Substitutions in a nanobody against a MarR family regulator

A surface that mixes charged and greasy side chains poses a chemical problem: a binder must cover the nonpolar parts without stranding the charges away from water. The site considered here was of that kind, with acidic and hydrophobic residues interspersed along a helix and a polar loop beside it. It belonged to a MarR family winged helix-turn-helix transcriptional regulator from Flaviflexus equikiangi.

Target sequence: MDTHNESLNVEATDIAELLERIEGLRRILSAGSSKRHAEIRLMRLFADQRPRTLRQVAEQVGVDQSTANRQVNSALDNGLLSREREAAGLPYLFVITDDGLSLYERYVDYMTARYRAGLEALGMNRAQFEQLMRTFVAALDSDPHAQE

Starting nanobody: QVQLQESGGGLVQAGGSLRLSCAASGRTSRIYAMGWFRQAPGKEREFVATIRRRGGKTYYTDSVKGRFTISRDNAKNTVYLQMNSLKPDDTAVYYCAARRGVGPSPSNPDEYDYWGQGTQVTVSS

The predicted pose of the binder on its target:
Amino acid sequence: MDTHNESLNVEATDIAELLERIEGLRRILSAGSSKRHAEIRLMRLFADQRPRTLRQVAEQVGVDQSTANRQVNSALDNGLLSREREAAGLPYLFVITDDGLSLYERYVDYMTARYRAGLEALGMNRAQFEQLMRTFVAALDSDPHAQE
Amino acid sequence: QVQLQESGGGLVQAGGSLRLSCAASGRTSRIYAMGWFRQAPGKEREFVATIRRRGGKTYYTDSVKGRFTISRDNAKNTVYLQMNSLKPDDTAVYYCAARRGVGPSPSNPDEYDYWGQGTQVTVSS
Repeated sequence: MDTHNESLNVEATDIAELLERIEGLRRILSAGSSKRHAEIRLMRLFADQRPRTLRQVAEQVGVDQSTANRQVNSALDNGLLSREREAAGLPYLFVITDDGLSLYERYVDYMTARYRAGLEALGMNRAQFEQLMRTFVAALDSDPHAQE
Repeated sequence: QVQLQESGGGLVQAGGSLRLSCAASGRTSRIYAMGWFRQAPGKEREFVATIRRRGGKTYYTDSVKGRFTISRDNAKNTVYLQMNSLKPDDTAVYYCAARRGVGPSPSNPDEYDYWGQGTQVTVSS
């Protein structure tokens, strides 16, 4: 058995676990609320301030239309999205409000502050860490077996 | 949809100052942030400074901190870059840029949707 391949498989598993721990930071911001977590994910989609139909929301979030409808209606009720229609017979377009932008902006600022704390812990190694991360991410994006 | 027009570039001696302006026109209501990039001959375009429309939070590249100040006049949809203590290394074409999207990467040019034509700044020794 190739010892090199076995070592890389173990290292890859360790990396996957570390990435899961970083992902867990998002759950802390939700304070254990699946509603708040869904709100932040939805606001991330709308953070470019482009309008979207319900179908586009479902496709781009990766959920079925009934789930997208519930999340969009909750965001409307909470003032995070607004709804408009260009003309009768056309589907409604949803767009982020100032409150929705503010929610996502606070999330982004919190996460980058946490990443800054991590970089400070790396001390003089942070530039190398960032360089190595860029190399790692680039290799993942170039994988010929990657799916869209 | 959004047009950006820079002004204020020119020739200045080292140690001197310049103030760049960038006026935005068109559908400006959805601009999240505006800022400045620069490109010296033979080099990649690099981030200089950006300012958010909401709250006025600013970001600067390290080499200009303390010397350059970005500011905004909301009524005129205009941003300014006050450049003090200029050095020959500051010589470049300065581009105004604007972005719609909220995101964590204020320095990444791919996050900016609209670009001006650029204004030349030349700092002589």

All structures and binding effects described here came from computation, and none was measured. Residues are numbered sequentially along each chain, rather than by an antibody convention. Each design made one substitution in the template, meaning the best nanobody so far, and was compared with it. The starting nanobody was the first template.

The first design was V102L, in CDR3. The binder's valine made a backbone-to-backbone hydrogen bond with target A47 and rested against target Y104 and E105. The substitution was predicted to be very harmful, and it was discarded. The complex could no longer be modelled reliably, so no new contacts could be read. Leucine is longer than valine and branches farther from the backbone, which may have been a poor fit here.

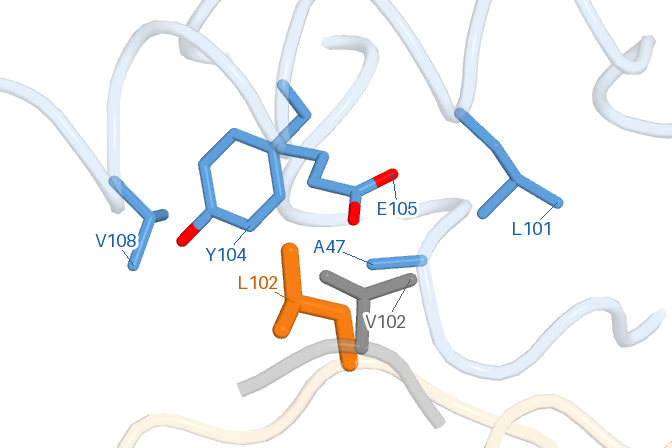
V102L, with the old side chain in gray, the new one in orange, and target A47, L101, Y104, E105 and V108 in blue. Only one of the repeated predictions is pictured each time, with dashes for its possible hydrogen bonds; only those that persist from model to model count as bonds in the text.

V102T changed the same valine, which lay against target A47, Y104 and E105, by exchanging a methyl group for a hydroxyl. This too was predicted to be very harmful and was dropped. No dependable binding geometry emerged. Since threonine has nearly the shape of valine, the likely cost was putting a polar group where a nonpolar one had been sheltered.

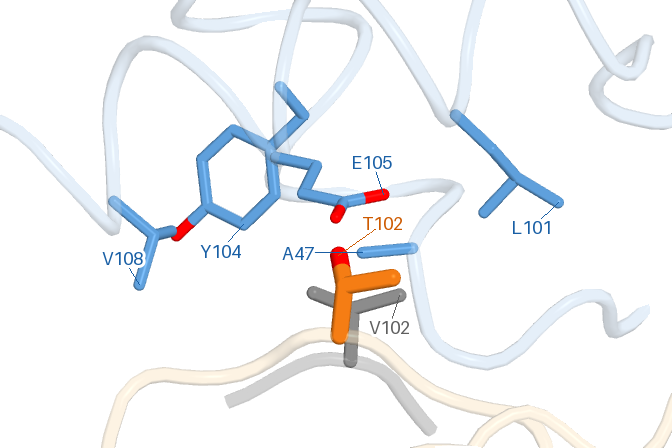
V102T among target A47, L101, Y104, E105 and V108.

In CDR2, R52Y replaced an arginine that lay along target E105 and formed salt bridges with both E105 and D109. The prediction was of large harm, so the template stayed. The nanobody's placement became uncertain. Tyrosine can donate a hydrogen bond, but it has no positive charge to offer neighboring carboxylates, which probably mattered.

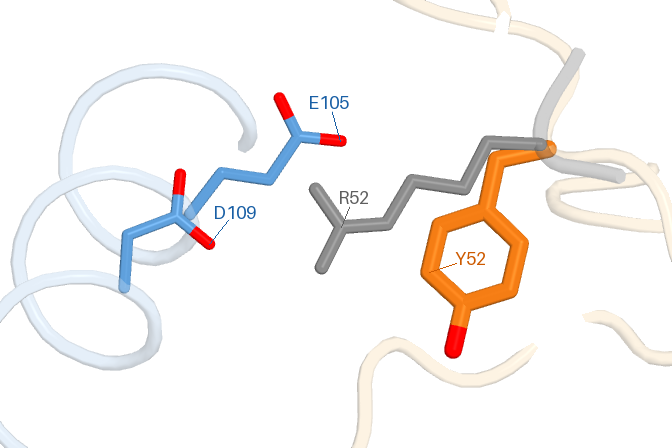
R52Y with target E105 and D109.

R54A shortened another CDR2 arginine, one that donated a hydrogen bond to the backbone of target D98. It was predicted to be harmful and was not kept. Again the model gave no trustworthy arrangement of the two proteins. Alanine was perhaps too small to maintain any contact with this stretch of the helix.

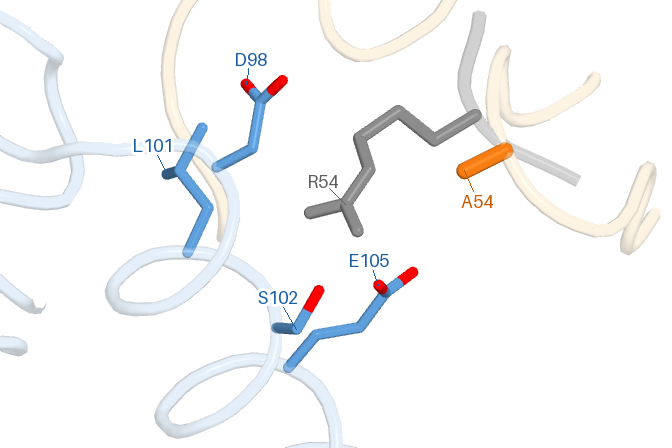
R54A near target D98, L101, S102 and E105.

R52N put a small, neutral amide in place of the arginine bridging target E105 and D109. The computed effect was harmful, though less severe than with tyrosine, and the design was set aside. Its interface could not be established. With both an aromatic and a small polar replacement faring poorly, the position appeared to need arginine's charge, its reach, or both.

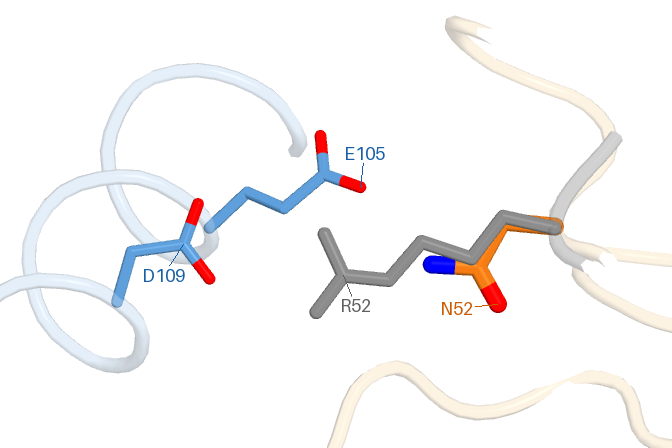
R52N with target E105 and D109.

G103A added a methyl group to a CDR3 glycine that only grazed target V108. This was predicted to be harmless but brought no gain, so the template was unchanged. The alanine made no lasting contact. Elsewhere, binder V102 gained contact with target V108, while binder R54 lost its hydrogen bond to the target D98 backbone, and these shifts may have offset each other.

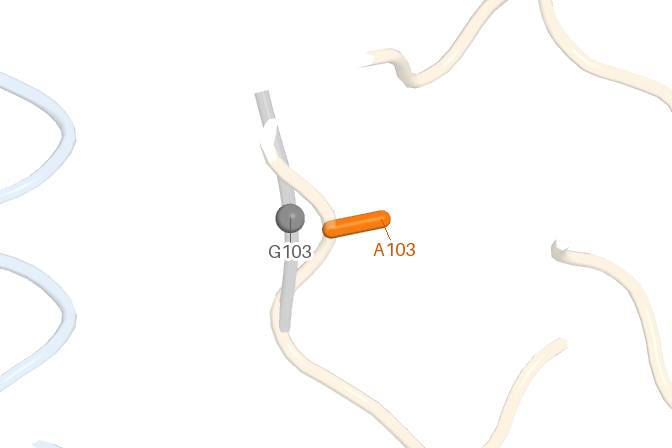
G103A, with no target residue close enough to be drawn.

In CDR1, R30K altered an arginine that leaned on target Q49, hydrogen-bonding to it through its own backbone and also bonding to the Q49 backbone. The substitution was predicted to be helpful, and this design became the template. Lysine kept the close contact and the bond from its own backbone, but gave up the other. Binder R54 traded the target D98 backbone for a hydrogen bond to target S102, and binder R100 settled against target R50. The benefit may have come from these wider adjustments, since the lysine itself added no contact.

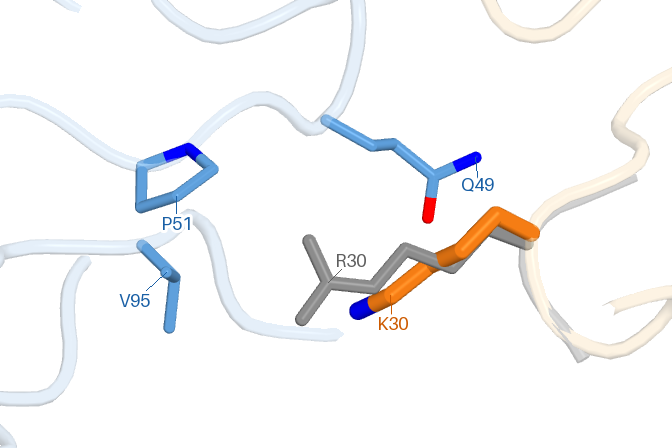
R30K beside target Q49, P51 and V95.

P106V replaced a CDR3 proline that had no persistent contact with the target. The prediction was again helpful, and the valine joined K30 in the template. It made no persistent contact either, so the contacts did not explain the gain. Proline restricts the backbone, and its removal might have let the loop adopt a more suitable shape.

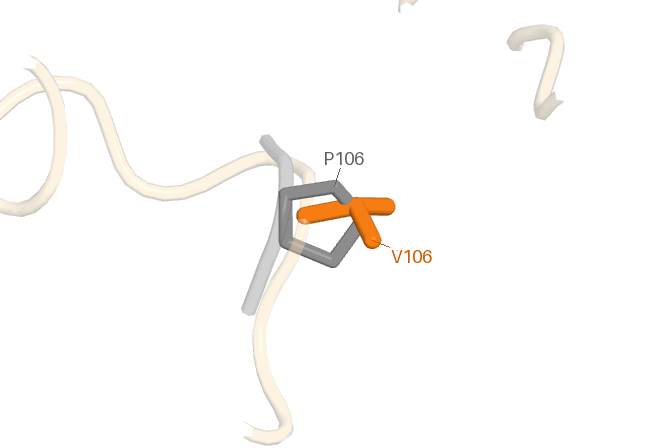
P106V, with no target residue near enough to be shown.

Y59M exchanged a CDR2 tyrosine that just brushed target D109. It proved harmless in the prediction, with no advantage, and was not carried forward. Methionine had no stable contact with the target, and a salt bridge between binder D113 and target R50 disappeared elsewhere. Neither the ring nor that bridge seemed to contribute much.

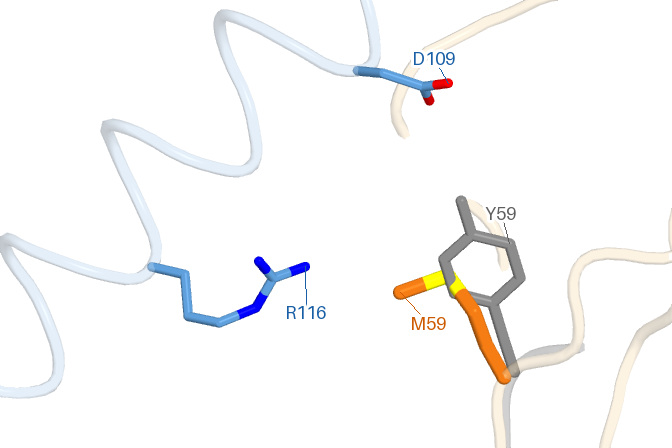
Y59M with target D109 and R116.

V102I returned to the CDR3 valine, which in this template touched target L101 as well as Y104 and E105, and still hydrogen-bonded to A47. Predicted binding was essentially unchanged, so valine stayed. Isoleucine preserved all of these contacts. Like valine, it is nonpolar and branches at the beta carbon, whereas leucine lacks that branch and threonine is polar. The position therefore seemed to need both properties, although those earlier substitutions were made in a different template.

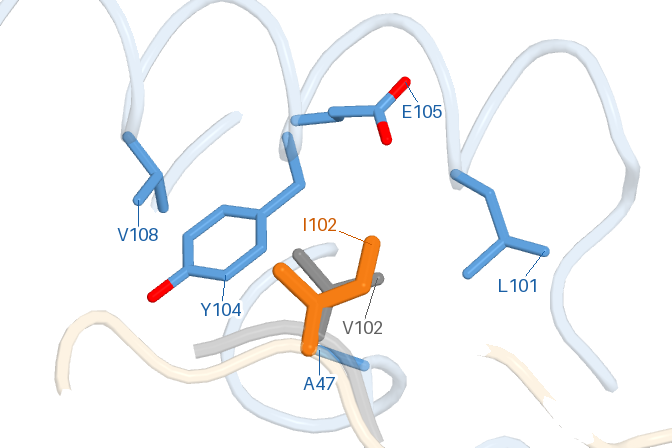
V102I among target A47, L101, Y104, E105 and V108.

P104F put an aromatic ring in place of a CDR3 proline that made only glancing contact with target Y104, V108 and T112. It was predicted to be helpful and was adopted, alongside K30 and V106. The phenylalanine lay against target Y107, V108, M111 and T112, and binder R54 gained a salt bridge with target E105. The likely reason for the improvement was that the ring covered a largely hydrophobic patch that proline had hardly reached.

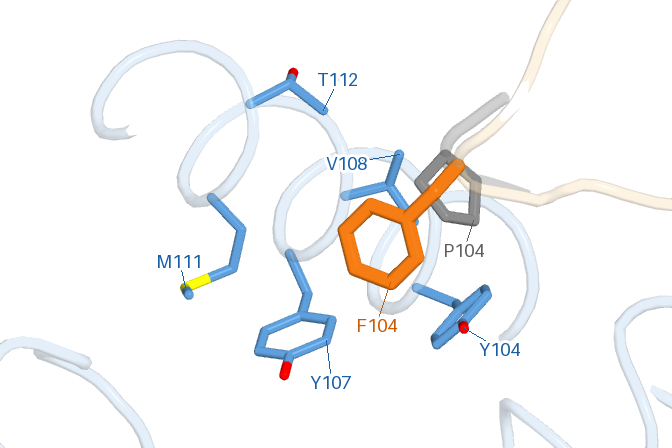
P104F with target Y104, Y107, V108, M111 and T112.

D110A removed a negative charge from CDR3, at a position with no regular target contact. The change was predicted to be harmless, but no better, and the aspartate was retained. Alanine likewise stayed clear of the target, while the salt bridge from binder R54 to target E105 was lost. Removing an acid that lay away from the interface apparently offered little, even against an acidic helix.

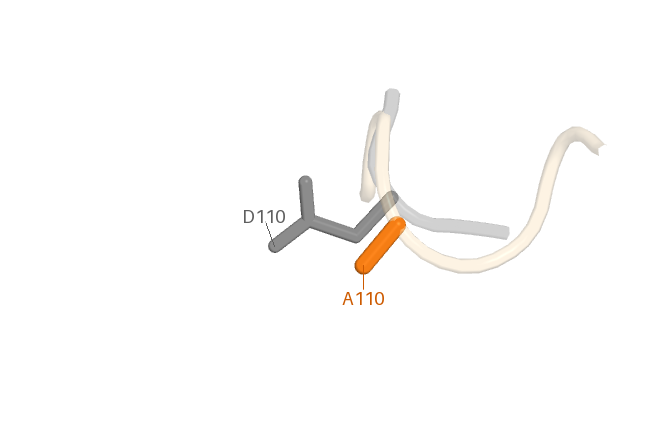
D110A, with no target residue close enough to be drawn.

G101L introduced a bulky side chain at a CDR3 glycine that lightly touched target A47 and D48. The predicted effect was harmful, and the glycine remained. Leucine did press against A47 and D48, but neighboring binder V102 lost contact with target L101. The extra bulk, or the loss of glycine's backbone freedom, may have displaced the loop. A new contact can cost more than it returns if it disturbs the residue next door.

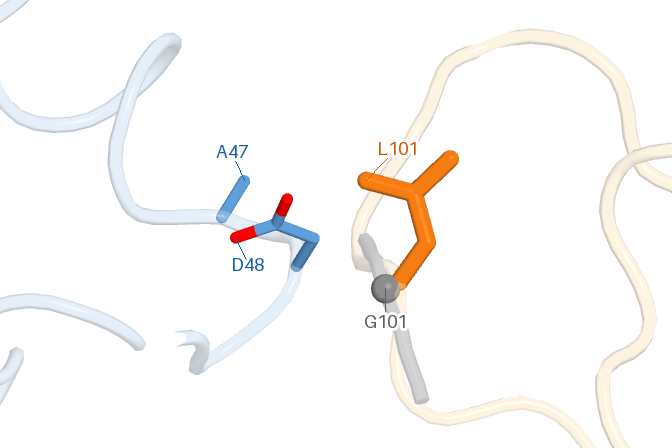
G101L beside target A47 and D48.

D113Q neutralized a CDR3 aspartate that, in this template, only skimmed target R50. The calculation found it harmless and no improvement, so it was left out. Glutamine touched R50 just as lightly, which suggested that the charge here mattered little. Binder V102 again lost contact with target L101, so that loss alone was unlikely to account for the harm from G101L.

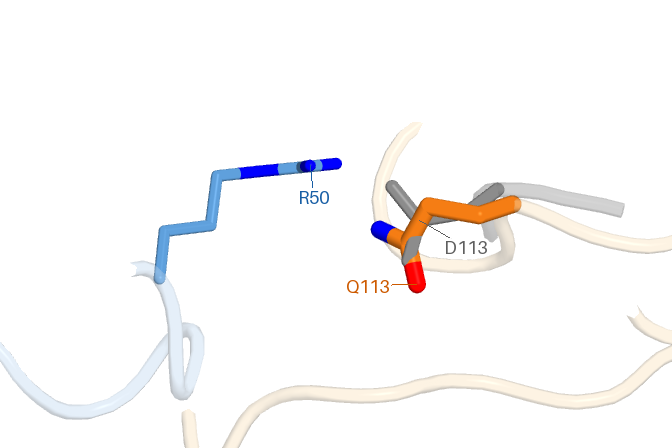
D113Q near target R50.

R54I placed a branched hydrocarbon at the CDR2 arginine that now formed a salt bridge with target E105. It was predicted to be harmless, without surpassing the template, and was not adopted. Isoleucine nestled against target D98 and L101, and binder R53 gained a salt bridge with D98. Meanwhile binder K30 lost its close fit against target Q49, and binder V102 drew away from target L101 and E105. Gains and losses plausibly balanced. Together with R54A, made in an earlier template, this suggested that the position needed some bulk but not necessarily a charge.

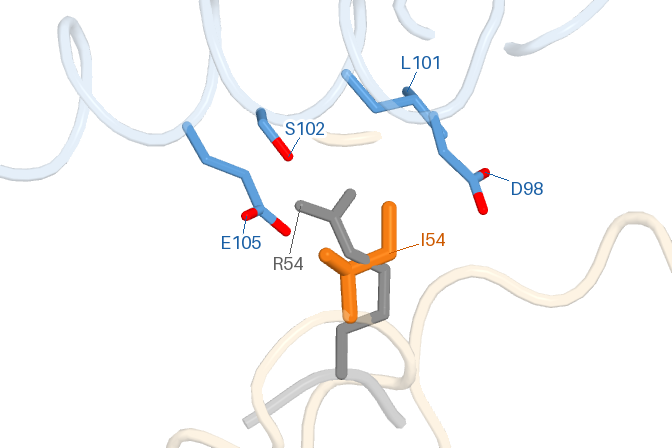
R54I near target D98, L101, S102 and E105.

The best design overall carried R30K, P106V and P104F. It was predicted to bind far better than the starting nanobody, although its modelled interface was only moderately certain.

Final nanobody: QVQLQESGGGLVQAGGSLRLSCAASGRTSKIYAMGWFRQAPGKEREFVATIRRRGGKTYYTDSVKGRFTISRDNAKNTVYLQMNSLKPDDTAVYYCAARRGVGFSVSNPDEYDYWGQGTQVTVSS

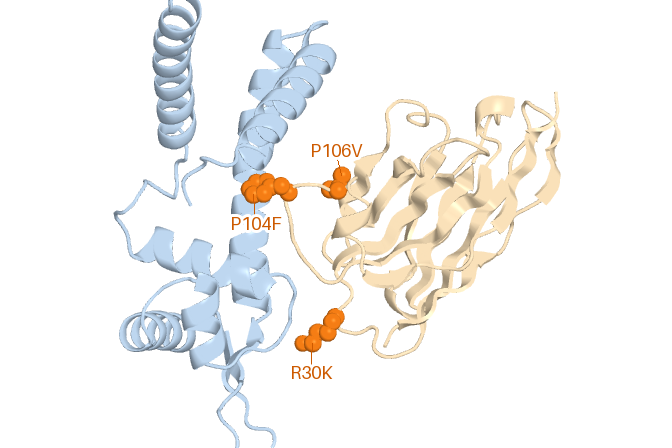
The whole final complex, with the target in pale blue, the binder in pale orange and the side chains that differ from the start as orange spheres.

On the target's helix, the predictions favored matching each patch with its own chemistry. The acidic pair E105 and D109 called for arginine at binder position 52, supported in the final model by binder Y32 and R54 at E105 and binder K57 at D109. Binder position 102 favored a nonpolar, beta-branched residue, valine or isoleucine, against target L101, Y104 and E105, with its backbone bonded to A47. The patch formed by target Y107, V108, M111 and T112 favored phenylalanine at binder position 104.

At the target's loop, binder R100 hydrogen-bonded to D48 and Q49 despite the nearby like charge of R50, though it was never varied. Lysine was preferred to arginine at binder position 30, beside Q49, and valine to proline at binder position 106, away from direct contact. The predictions argued against taking the charge from binder position 52, cutting 54 back to alanine, putting leucine or threonine at 102, or replacing the glycine at 101 with a bulky residue.